A tryptophan on a β-strand, with an arginine next in the chain, marked one side of the binding site on this ASCH domain-containing protein from Bacillota. The site continued across a strand rich in small aliphatic residues to the protein's N-terminus.

Target sequence: MINVAEIITDPDFCQPYILYRKTTVFVGGRPKSSEKAIPRNGVIVAANTKDLLQVPEGDRAKGIIAVYDTEPLLVTNEAGISDEIEWREERYRLFQIWPYKDYGYYKALGERMVGD

Starting binder, a 94-residue minibinder: SEEEEEYRREAEKFKKMLRDTINDIREARVKLEEVEEEMEEGDDDDEDEEEELEEYEELLKNQLMFNTKMFKHLIRQMAENGLGEEIIEVLRNV

The predicted pose of the binder on its target:
Amino acid sequence: MINVAEIITDPDFCQPYILYRKTTVFVGGRPKSSEKAIPRNGVIVAANTKDLLQVPEGDRAKGIIAVYDTEPLLVTNEAGISDEIEWREERYRLFQIWPYKDYGYYKALGERMVGD
Amino acid sequence: SEEEEEYRREAEKFKKMLRDTINDIREARVKLEEVEEEMEEGDDDDEDEEEELEEYEELLKNQLMFNTKMFKHLIRQMAENGLGEEIIEVLRNV
């Protein structure tokens, strides 16, 4: 059985990053958005060509990161909106997840958020 | 048998991952060369463009380092699982 979790948690490659998890809860029947900063450790690299097939054309490769983590990463679903990640003081919104649970990890793509 | 089928499926998973890792290493090297050429031509006035290029270079270096470690790890795991001939097969065909 392939197991790559060991490499993803290797301190030679693994780096701390901040995951911003967005949640919407109902308080008194009204939606309320919140954001929780969660310290994480993972591998942050450039997206490869196969990954980039999901992204509109242009200079997209330079604004896209790939993240590997042994803990779940989330994109827009019924439970909430996409996670965001902070790397080098810039924020990236996740738009694609591959749950490689059989190999012990999750892979995500994040696009640099426009603006400030 | 079911055991032979499972062994073959596992071997194919290893081979695919090794092949993908090698291809990712090659791709990162090509992209790094392109970025380095852009940086040599750079000394333009656009600080934002220069910063983007430096960030991308760092991401590519991280990709190369990570996939190099993955390559060594996959080789070790395949050898420990008696898949030495499968290693050779992948290396000959990439």

All structures and binding outcomes described here were computed, and none was measured in an assay. The binder met the target with two helices: helix 1 reached the target's N-terminus and its Asn48 and Thr49, while helix 2 ran from the target's Trp87 across Val45 to Ile7. Each step was compared with the baseline, the best design up to that point.

The first step combined Phe66→Met and Gln77→Arg in helix 2, and the design ranked lower. Phe66 had rested against the target's Ile7, Ile8, Val43 and Tyr68. Methionine kept the latter two and reached Val45 but lost the isoleucines, while Arg77 preserved the hydrogen bond to the target's Asn3 backbone. Poorer filling of the hydrophobic patch was the likelier cause.

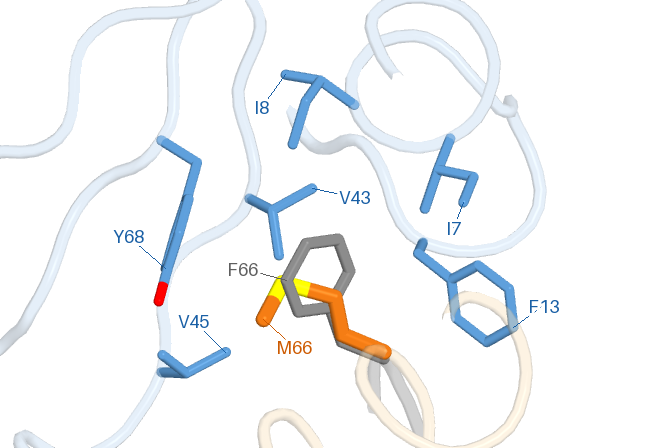
Phe66→Met near target Ile7, Ile8, Val43 and Tyr68, with the old side chain gray, the new one orange and target residues blue. Each close-up shows one of several predicted models, with close polar atoms joined by dashes; the discussion ignores those that don't recur across predictions.

Leu59→Arg, also in helix 2, ranked lower. The leucine had nestled among the target's Ile44, Val45, Ala46, Ile65 and Trp87. Arginine kept the main-chain hydrogen bond to Ala46 and added a bond to the target's Lys62 backbone, but left both isoleucines and brought its charge close to target Arg112. This greasy pocket seemed ill suited to a long cation.

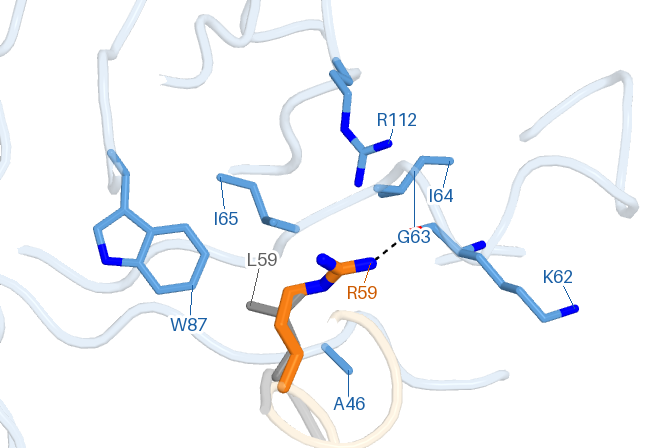
Leu59→Arg with target Ala46, Lys62, Ile65, Trp87 and Arg112.

Gln77→Met on its own left the ranking about level. A hydrogen bond to the target's Asn3 backbone gave way to nonpolar contact with its Ile2, apparently an even trade. The starting design remained the baseline.

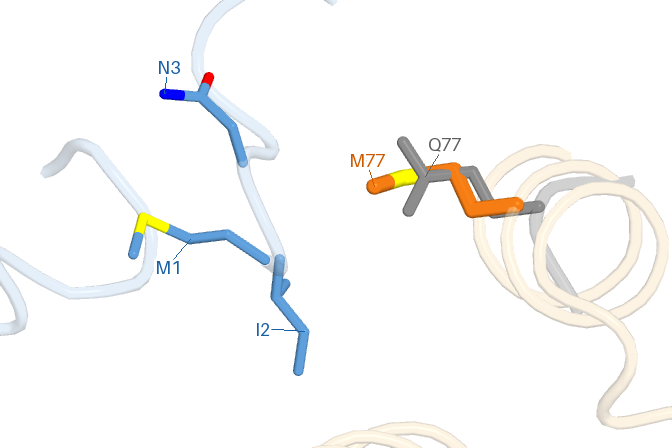
Gln77→Met beside target Met1, Ile2 and Asn3.

With Glu52→Ala and Phe66→Arg, both in helix 2, the design ranked far lower, and its position on the target became uncertain. Alanine could not keep Glu52's salt bridge to target Arg112, and arginine would put a charge into the hydrophobic patch that had held Phe66. Either could have contributed.

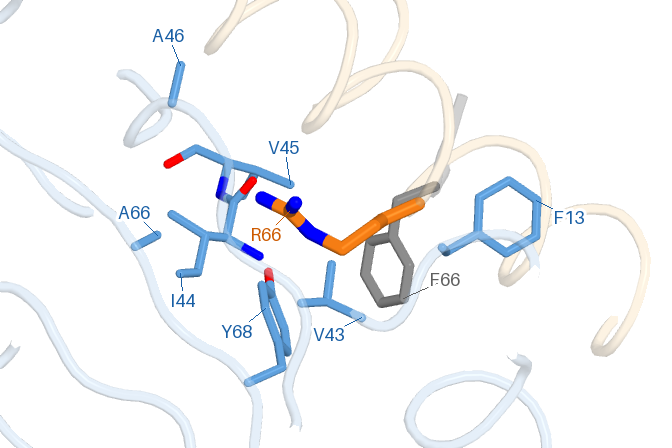
Phe66→Arg, overlaid on the baseline's pose, near target Phe13, Val43, Val45 and Tyr68.

Glu10→Asp with Leu59→Ile ranked far lower, with no reliable model of the complex. Glu10, in helix 1, had only grazed the target's Met1 and Ile2, so suspicion fell on position 59. Isoleucine is as hydrophobic as leucine but branches closer to the backbone, which may have spoiled the fit.

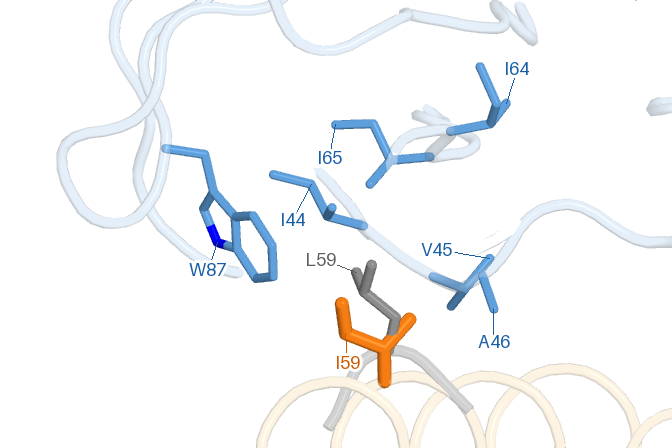
Leu59→Ile among target Ile44, Val45, Ala46, Ile65 and Trp87.

Phe14→Met in helix 1 and His73→Tyr in helix 2 made little difference to the ranking. Methionine took over the contact with target Ile2. Tyrosine kept histidine's contacts with the target's Ile7 and Asn3 backbone and also reached Ile2, while binder Gln77 lost its hydrogen bond. The pair was not kept.

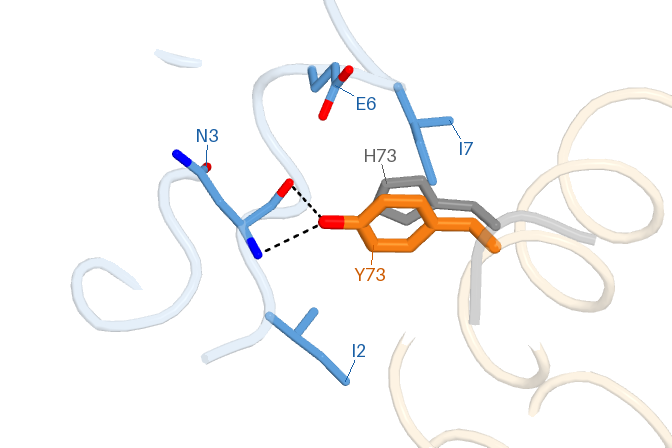
His73→Tyr beside target Ile2, Asn3, Glu6 and Ile7.

The next step, Lys69→Arg with Met70→Ile in helix 2, ranked about the same and was not adopted. Like lysine, arginine laid its stem against the target's Ile7 and Phe13 and formed a salt bridge with Asp10. Position 70 exchanged one aliphatic partner on the target, Val4, for another, Ile7.

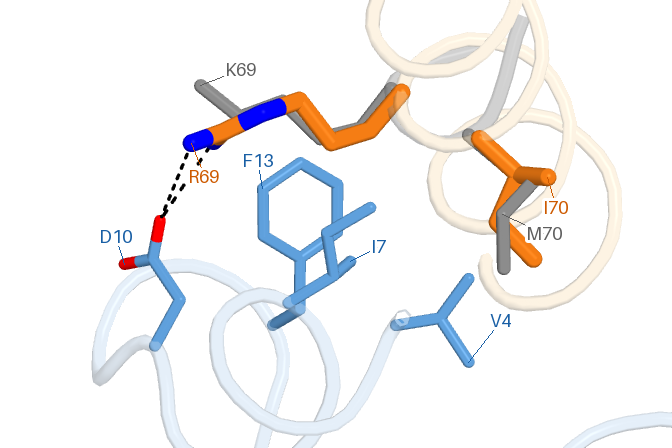
Lys69→Arg and Met70→Ile with target Val4, Ile7, Asp10 and Phe13.

Asp24→Glu and Leu59→Phe together ranked far lower, leaving the binding mode unresolved. Asp24, in helix 1, had hydrogen-bonded to target Asn48, and a longer side chain might have missed that partner. Phenylalanine may equally have been too bulky for the leucine's pocket.

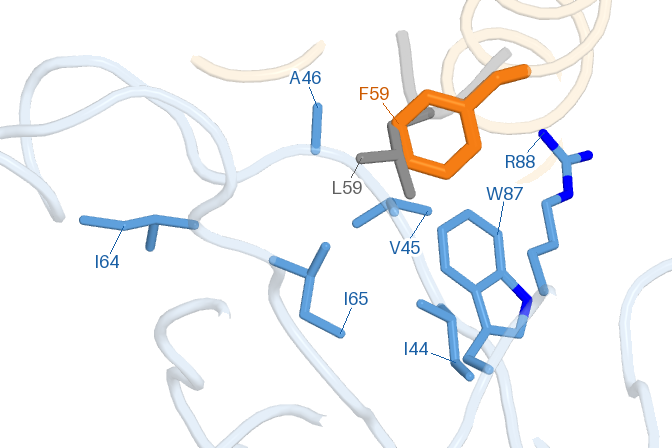
Leu59→Phe among target Ile44, Val45, Ala46, Ile65 and Trp87.

After Lys13→Met and Met70→Tyr, the design ranked far lower and could not be placed with confidence. Lys13, in helix 1, had only brushed the target's Ile2 and Tyr103, whereas Met70 had lain against its Val4. A rigid ring may have crowded a space that accepted methionine or isoleucine, though tyrosine was not tried alone.

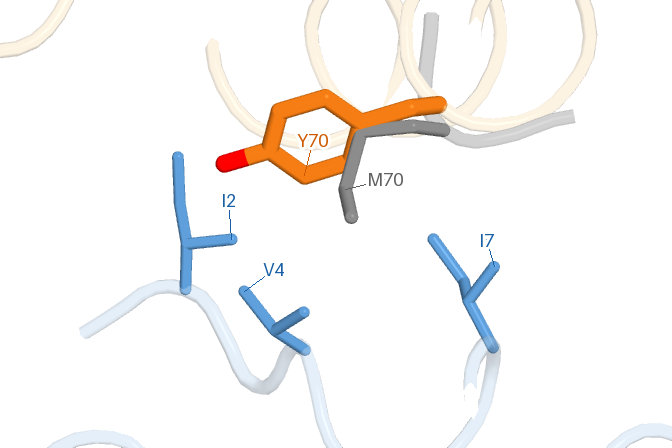
Met70→Tyr near target Ile2, Val4 and Ile7.

Glu10→Trp with Leu60→Tyr ranked lower. Trp10 made only glancing contact with target Met1, and Tyr60, in helix 2, touched target Ala46 as leucine had. Elsewhere, binder Tyr56 gained a hydrogen bond to the target's Gly63 backbone, but binder Glu38 lost its salt bridge to target Lys62. The added bulk found no new partners and may have shifted the helices.

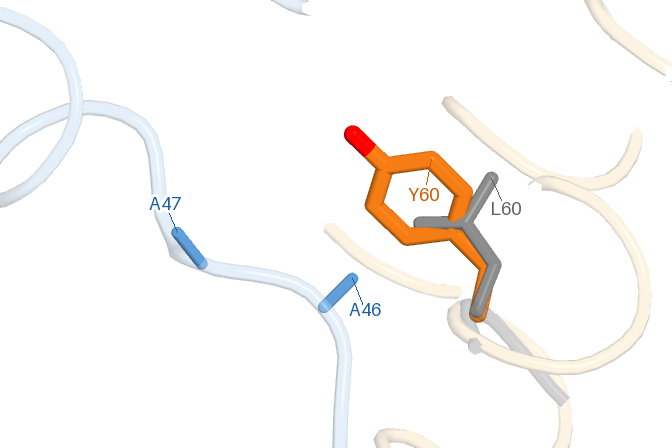
Leu60→Tyr beside target Ala46 and Ala47.

The ranking hardly moved with Glu10→Met, Glu58→Leu and Met65→Gln, and the baseline stood. Met10 had no lasting contact with the target. In helix 2, Leu58 still lay against target Trp87 and Arg88, though without the salt bridge to the arginine, and Gln65 still met target Phe13. Contact seemed to matter more than polarity at these two positions.

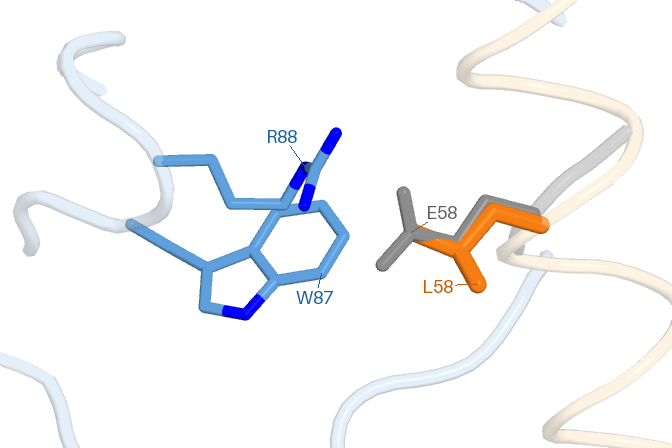
Glu58→Leu against target Trp87 and Arg88.

Glu27→Ser, Glu52→Leu and Phe66→Tyr gave a design that ranked far lower and had no dependable placement. Serine may have been too short for the hydrogen bonds that Glu27, in helix 1, had made to target Thr49. Leucine could not pair with target Arg112, and tyrosine added a hydroxyl at a largely nonpolar patch. Their effects could not be separated.

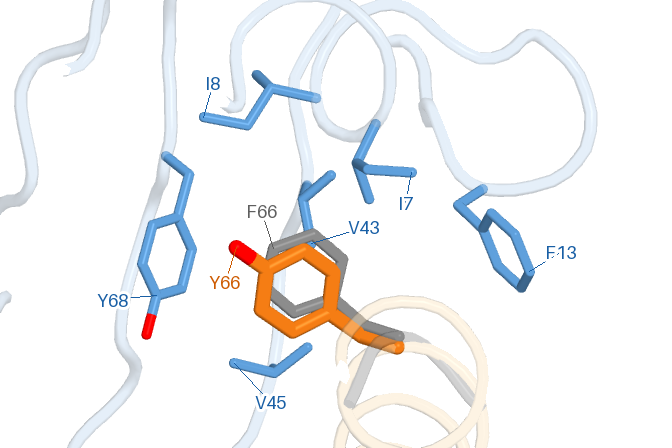
Phe66→Tyr among target Ile7, Ile8, Val43 and Tyr68.

Glu27→Asp alone ranked higher and became the baseline. The shorter acid kept the hydrogen bonds to both the side chain and backbone of target Thr49. Binder Lys31 now bonded to the target's Thr49 and Ala47 backbone, although binder Asp20 lost its salt bridge to target Lys50. Aspartate probably let helix 1 settle more snugly into this polar stretch.

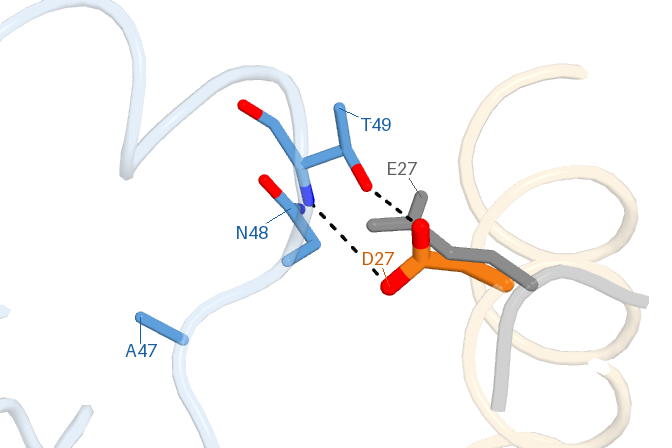
Glu27→Asp beside target Ala47, Asn48 and Thr49.

Asn23→Trp, Lys69→Arg and Gln77→Met ranked higher, and all three were carried forward. Arg69 kept lysine's contacts, Met77 firmed up a faint contact with target Ile2, and binder His73 lost its bond to the target's Asn3 backbone. Position 23, in helix 1, had no consistent target partner before or after. Since Arg69 and Met77 had each appeared in neutral steps, the contacts did not readily explain the gain.

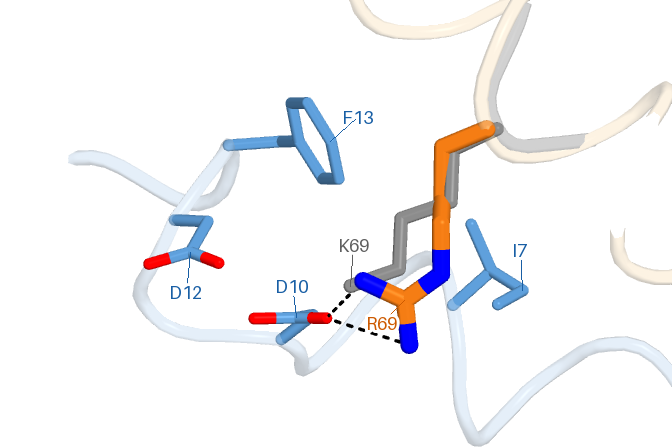
Lys69→Arg with target Ile7, Asp10, Asp12 and Phe13.

Asp24→Asn with Gln63→Arg ranked far lower. Asn24 still hydrogen-bonded to target Asn48 but sat less closely against it, while Arg63, in helix 2, kept its contact with target Val45 and reached Asn48 too. Binder Trp23 gained contacts with target Asn48 and Lys50, but binder Asp27 lost its hold on the Asn48 and Thr49 side chains. Disruption of this polar network probably outweighed the new contacts.

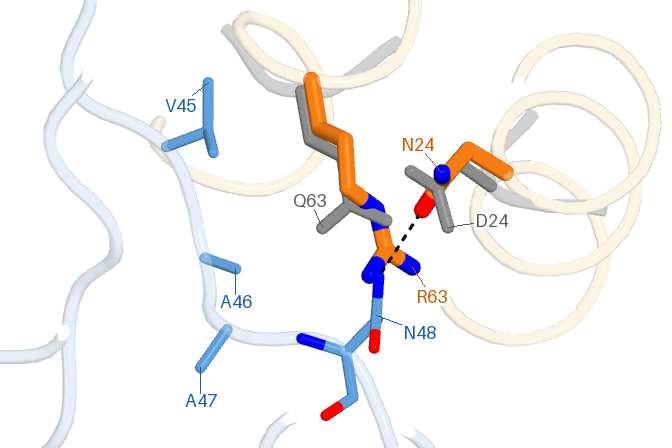
Gln63→Arg and Asp24→Asn around target Val45, Ala46, Ala47 and Asn48.

Lys13→Glu ranked about level and was set aside. Both side chains only skimmed the target's Ile2 and Tyr103, which was probably why reversing the charge mattered so little.

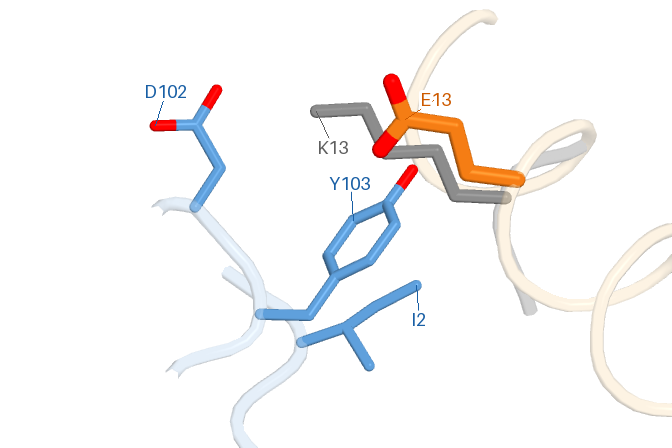
Lys13→Glu near target Ile2, Asp102 and Tyr103.

With Glu55→Leu and Asn67→Phe in helix 2, the design ranked higher, and both were kept. Glu55 had formed a salt bridge with target Arg112 but also sat near the like charge of target Glu90. Leucine shed both interactions and leaned on the target's Trp87 and Arg88. Phe67 reached target Tyr68, where asparagine had made no stable contact. Both added nonpolar contact, so neither could take sole credit.

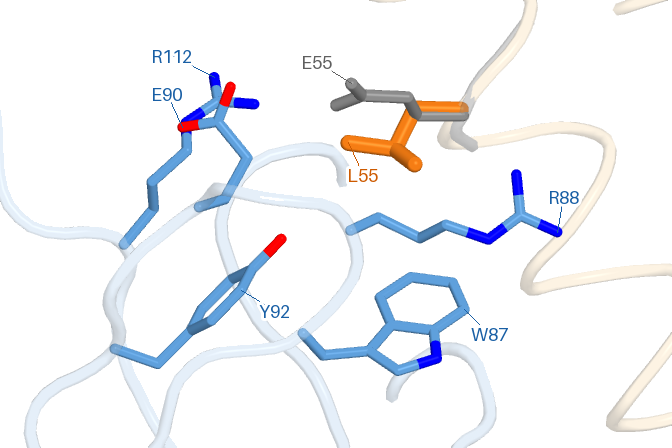
Glu55→Leu with target Trp87, Arg88, Glu90 and Arg112.

That design was the best overall. It carried Asn23→Trp, Glu27→Asp, Glu55→Leu, Asn67→Phe, Lys69→Arg and Gln77→Met, ranked far higher than the start and had a confidently predicted interface.

Final sequence: SEEEEEYRREAEKFKKMLRDTIWDIRDARVKLEEVEEEMEEGDDDDEDEEEELELYEELLKNQLMFFTRMFKHLIRMMAENGLGEEIIEVLRNV

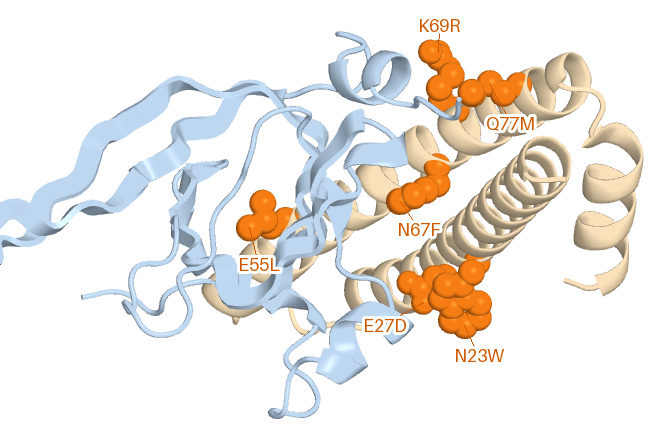
The final complex, with the target pale blue, the binder pale orange and side chains that differ from the start as orange spheres.

The predictions favored a hydrophobic center on helix 2: Leu59 in the pocket formed by the target's Ile44, Val45, Ala46, Ile65 and Trp87, and Phe66 on its Ile7, Ile8, Val43 and Tyr68. Every design that replaced either ranked lower, although only Leu59→Arg was tried alone. Leu55 by target Trp87 and Phe67 by target Tyr68 were favored as a pair that widened this center.

Around it, the preferred designs had short acids at binder positions 24 and 27, facing target Asn48 and Thr49, along with Glu52 opposite target Arg112 and a basic residue at 69 opposite target Asp10. Binder positions 13, 14, 58, 65, 73 and 77 accepted some variation. The predictions argued against a positive charge in the hydrophobic center and, less firmly because those substitutions came with others, against aromatic rings at 59, 60 or 70, isoleucine at 59 and arginine at 63.